# Nanobody variants against the KilA-N domain-containing protein of Escherichia coli

Target sequence: MTMSQLEALPIVIEGHSFICNDHRMWNLNEIHRVLGLPASKMPSEWNNKIRTQLDRSGNFRTVNGDGGGTWATEAGAVAYAMWVSTDFYLMVINAFIINPQVFLYVSCCL

Starting nanobody, numbered sequentially along the chain: QVQLVESGGGLVQAGDSLTLSCAASGRTSILKVTGWFRQHPGKEREFVASIGRILKSTYYADSVKGRFTISRDDVKNMVYLQMNSLKPEDTAVYYCAAMTKFYPAYIPENYDYWGQGTQVTVSS

All structures and outcomes here come from a model's predictions, and no binding was measured.

## 1. G52R+S57M

What does G52R+S57M do to the starting design? It is predicted to be very harmful, leaving no reliable pose. Both edits are in CDR2, where G52 only grazes target E14, while S57 hydrogen-bonds to target E14 and H16 and rests against L35. Methionine lacks serine's hydroxyl and arginine needs far more room than glycine, so either edit could be responsible.

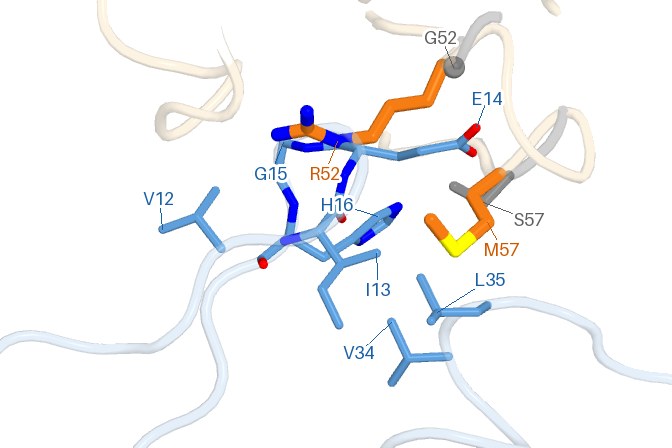
G52R+S57M is laid onto the earlier pose near target E14, H16 and L35, with old side chains gray, new ones orange and target residues blue. In every panel, a dashed line is a polar contact in that particular model; the text counts only contacts that most of the models share.

## 2. Y59S

How does Y59S in CDR2 fare? It scores about level with the incumbent, which stays. The tyrosine lies against target H16, whereas serine hardly reaches it, so this contact seems to contribute little.

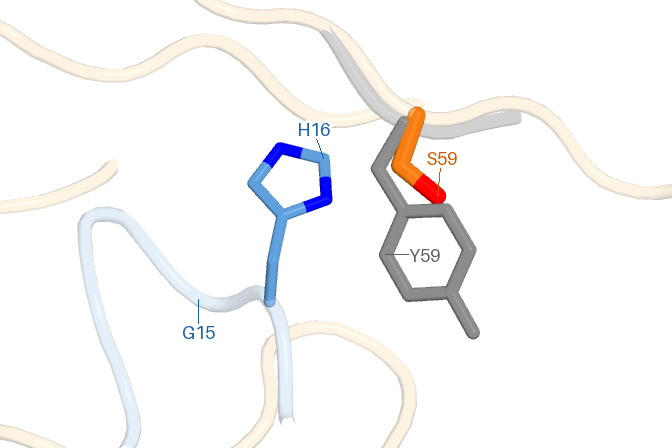
Y59S is shown beside target G15 and H16.

## 3. I54L+T58P

What follows from I54L+T58P in CDR2? The variant scores far below the incumbent and cannot be placed with confidence. I54 had contacted target D87 and M91 and made a backbone hydrogen bond to E14, while the T58 backbone bonded to target H16. Leucine branches differently and proline removes a backbone NH, but their effects cannot be separated here.

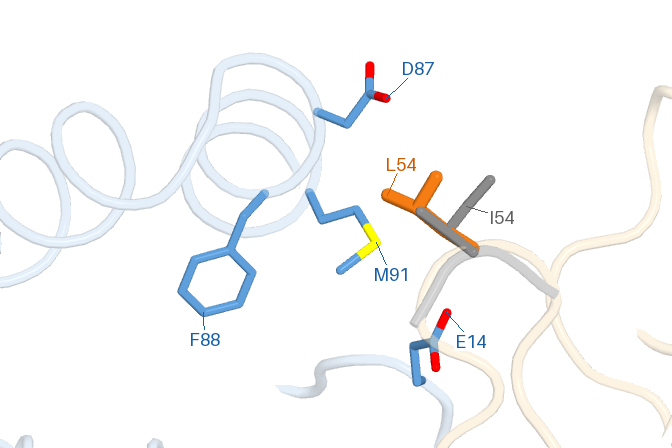
I54L is shown with target E14, D87, F88 and M91.

## 4. V33N

What is the effect of V33N in CDR1? The edit is predicted to be severely harmful, and no dependable pose emerges. V33 sits against target E14. A polar amide may be a poor replacement for the compact, nonpolar valine at the edge of that glutamate's site.

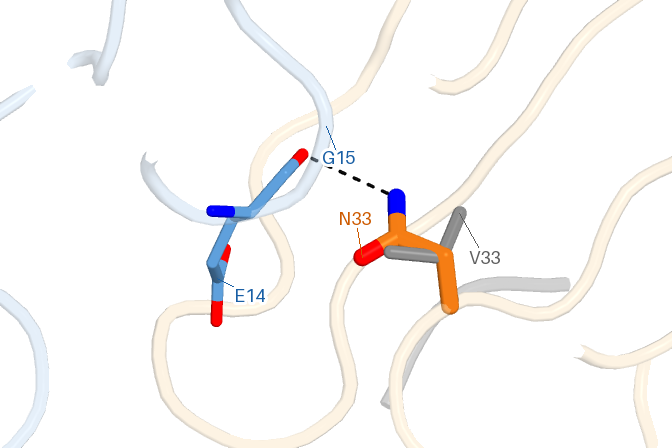
V33N is shown near target E14 and G15.

## 5. A105P

Where does A105P in CDR3 leave the design? It scores far below the incumbent, with its placement on the target uncertain. A105 nestles against target G15, and their backbones share a hydrogen bond. Proline restricts the backbone and has no NH to donate, which could disrupt this close pairing.

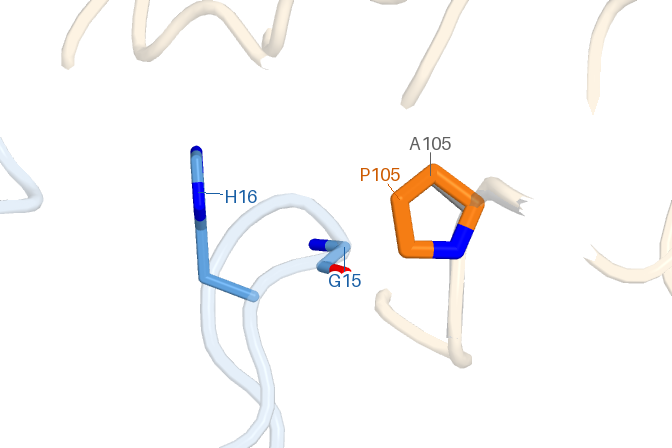
A105P is laid onto the earlier pose beside target G15 and H16.

## 6. R53S+T58H

How does R53S+T58H in CDR2 compare? The pair is predicted to be very harmful and yields no trustworthy complex. R53 only brushes target E14, and T58 bonds to target H16 through its backbone, as histidine in principle could too. These contacts do not explain the loss or single out either edit.

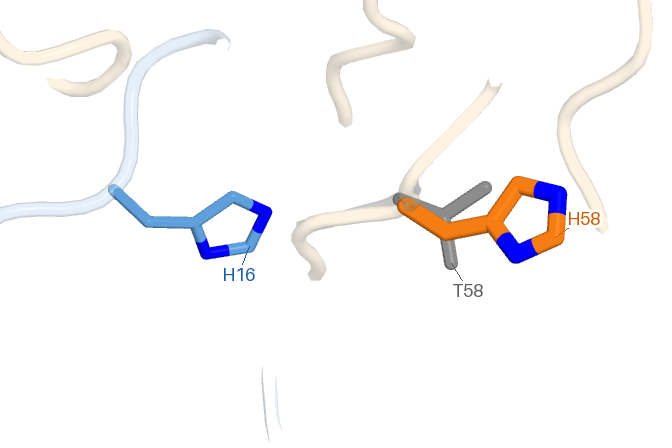
T58H is shown beside target H16.

## 7. K56R

What does K56R in CDR2 change? The edit is predicted to be harmless but brings no gain, so K56 stays. Both residues hydrogen-bond to target E14 through the backbone, which probably makes these positively charged side chains interchangeable.

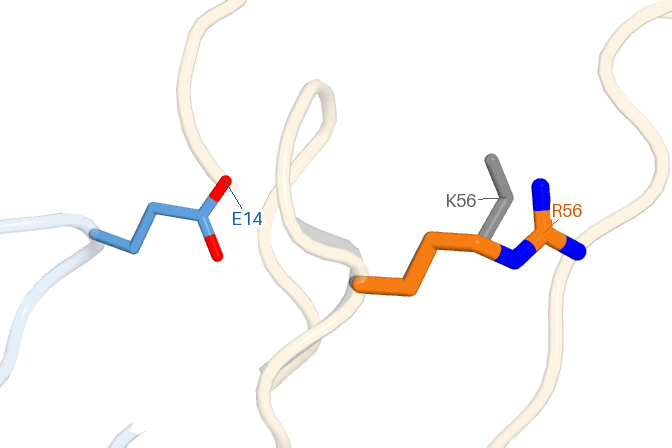
K56R is shown with target E14.

## 8. M99I

What comes of M99I in CDR3? It scores above the incumbent and takes its place. Neither methionine nor isoleucine here keeps steady contact with the target, so contacts do not account for the gain. The stiffer, β-branched isoleucine might help support the loop.

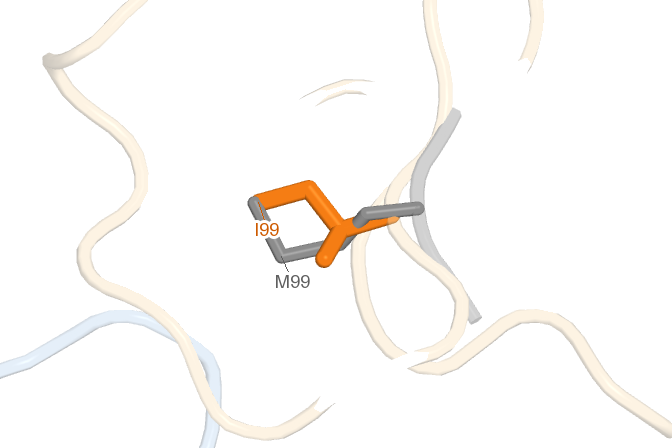
M99I is shown with no target residue close enough to draw.

## 9. V33S+F102Y

How does V33S+F102Y fare with I99 in place? The variant scores below the incumbent. In CDR1, S33 trades valine's packing against target E14 for a hydrogen bond to its backbone. In CDR3, Y102 keeps phenylalanine's contact with target N94 and also reaches I98, while binder L55 picks up target F88.

The added contacts bring no net benefit. Losing valine may be the cost, as V33N suggests, but F102Y is not tested alone.

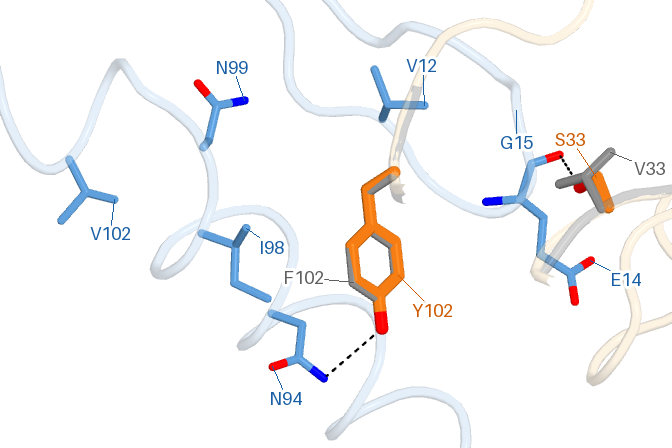
V33S+F102Y is shown with target residues including E14, N94 and I98.

## 10. L55Y

What happens with L55Y in CDR2? The prediction is that it is harmful. L55 lies among target E14, L35, L37 and M91. Tyrosine keeps the backbone bond to E14, reaches target F88, and hydrogen-bonds to target S85 and the F88 backbone. However, it loses L35, and binder K56 loses its backbone bond to E14. The larger ring may shift the loop in this mostly hydrophobic patch.

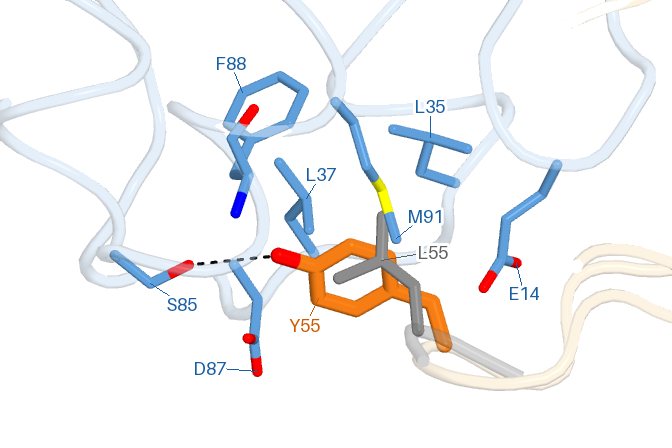
L55Y is shown among target E14, L35, L37, S85, F88 and M91.

## 11. A105Y

What does A105Y in CDR3 do? It scores far below the incumbent. Tyrosine retains alanine's packing and backbone bond with target G15 and adds contact with H16, while binder L55 gains target F88. These contacts do not explain the drop. Together with A105P, the result suggests that this position needs a small residue with an ordinary backbone.

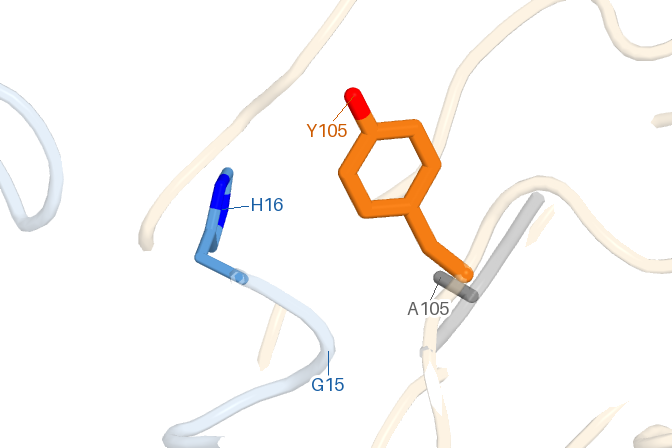
A105Y is shown against target G15 and H16.

## 12. G52A

What is the effect of G52A in CDR2? It is predicted to be very harmful, and the model finds no convincing pose. G52 makes only marginal contact with target E14, yet a single added methyl group is enough to do the damage. Glycine may leave essential room or permit a backbone shape the loop needs, which would also fit variant 1.

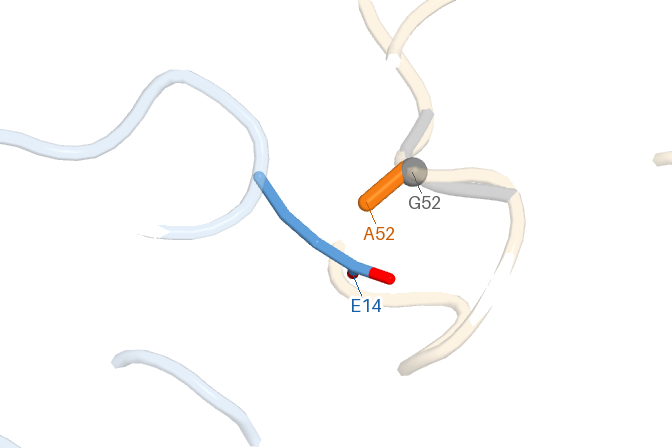
G52A is laid onto the earlier pose near target E14.

## 13. K101G+F102N

How does K101G+F102N in CDR3 compare? The pair is predicted to be helpful and joins M99I in the new incumbent. Position 101 has no lasting target contact before or after. At 102, a ring resting on target N94 gives way to an amide that hydrogen-bonds to it. That polar match is plausible, but glycine may also ease the loop's turn, so neither edit can take sole credit.

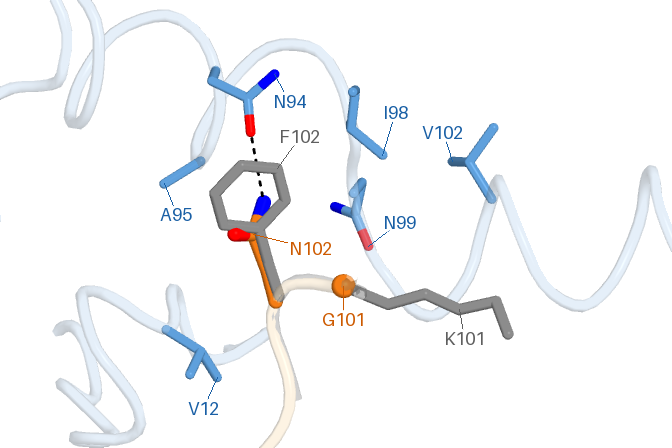
K101G+F102N is shown near target residues including N94, A95 and I98.

## 14. S57G

What follows from S57G in CDR2? This variant scores far below the incumbent. Serine's hydrogen bonds to target E14 and H16 vanish, and glycine only skims target H16, V34 and L35. Binder K56 also loses its bond to target E14, and binder N102 its bond to target N94. The serine hydroxyl, also missing in variant 1, probably helps hold the wider interface in place.

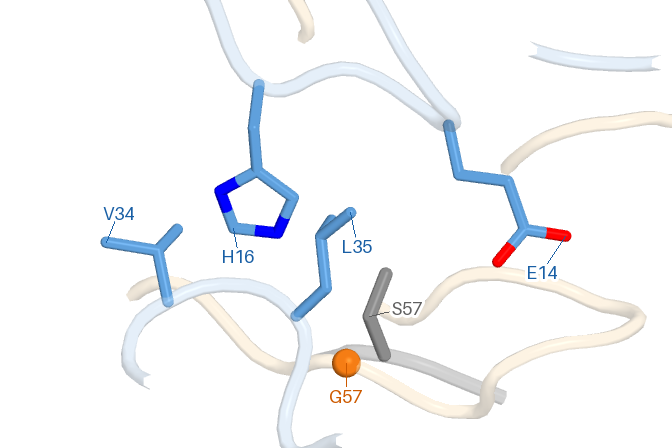
S57G is shown with target E14, H16, V34 and L35.

## 15. Y59L

Where does Y59L in CDR2 land? It scores about the same as the incumbent and is not kept. Leucine takes over tyrosine's contact with target H16, so an aromatic ring appears unnecessary.

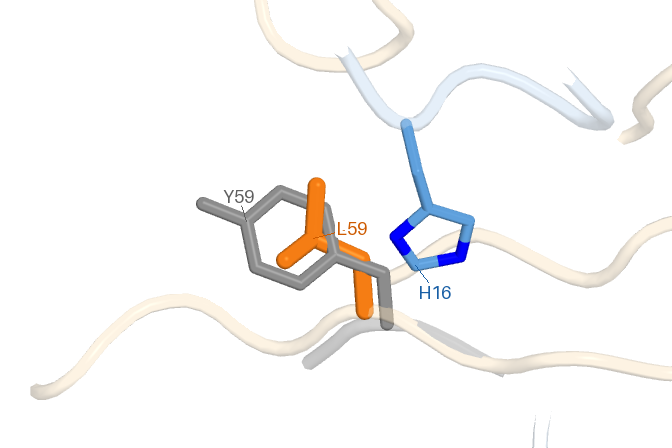
Y59L is shown against target H16.

## 16. Y59F

What does Y59F in CDR2 change? The edit is predicted to be harmless, without benefit, and Y59 remains. Phenylalanine still leans on target H16. With serine and leucine also tolerated, neither the ring nor its hydroxyl seems important.

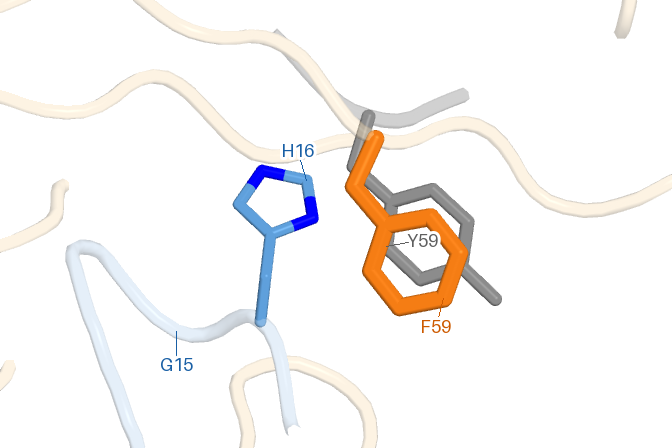
Y59F is shown beside target G15 and H16.

## 17. G52V+L55R

What comes of G52V+L55R in CDR2? The variant falls far below the incumbent and has no reliable pose. Valine adds bulk where glycine just grazed target E14. Arginine puts a charge where leucine, in the incumbent, meets target E14, L35, L37, F88 and M91. Given G52A, losing glycine could be enough, so the effect of L55R is unresolved.

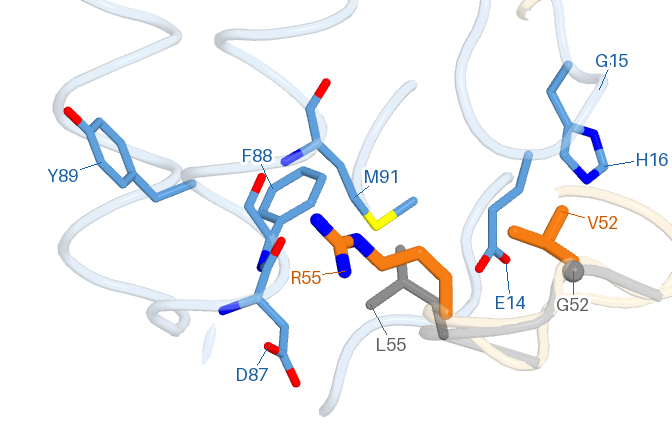
G52V+L55R is laid onto the earlier pose near target residues including E14, F88 and M91.

## The resulting design

The best design is variant 13, which carries M99I+K101G+F102N. It scores far above the start, and its predicted interface is moderately confident.

Final sequence: QVQLVESGGGLVQAGDSLTLSCAASGRTSILKVTGWFRQHPGKEREFVASIGRILKSTYYADSVKGRFTISRDDVKNMVYLQMNSLKPEDTAVYYCAAITGNYPAYIPENYDYWGQGTQVTVSS

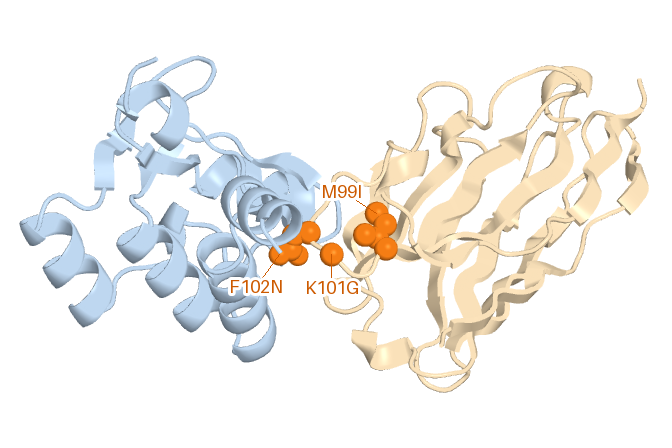
The final complex shows the target in pale blue, the binder in pale orange and the side chains that differ from the start as orange spheres.

## What the predictions favor

Target E14 is the center of the modelled interface. The backbone of binder residues 53 to 57 hydrogen-bonds to it, with binder V33 alongside. The predictions favor glycine at 52, a compact nonpolar valine at 33, and serine at 57 to link target E14 and H16.

Next to this site, binder I54 meets target D87 and M91, and binder L55 covers the hydrophobic patch of target L35, L37, F88 and M91. Leucine suits that patch better than tyrosine. Binder positions 56 and 59 are more forgiving, accepting arginine at 56 and serine, leucine or phenylalanine at 59.

In CDR3, the model favors a small alanine at 105 against target G15, beside binder P104 on target V12. It also prefers isoleucine at 99 and the combination of G101 and N102, with N102 and CDR1's K32 hydrogen-bonding to target N94.

The predictions argue against a side chain at binder position 52, polar replacements at 33, loss of the hydroxyl at 57, and proline or a bulky ring at 105. Extra contacts alone are a poor guide, since variants 9, 10 and 11 all gain some and still score lower.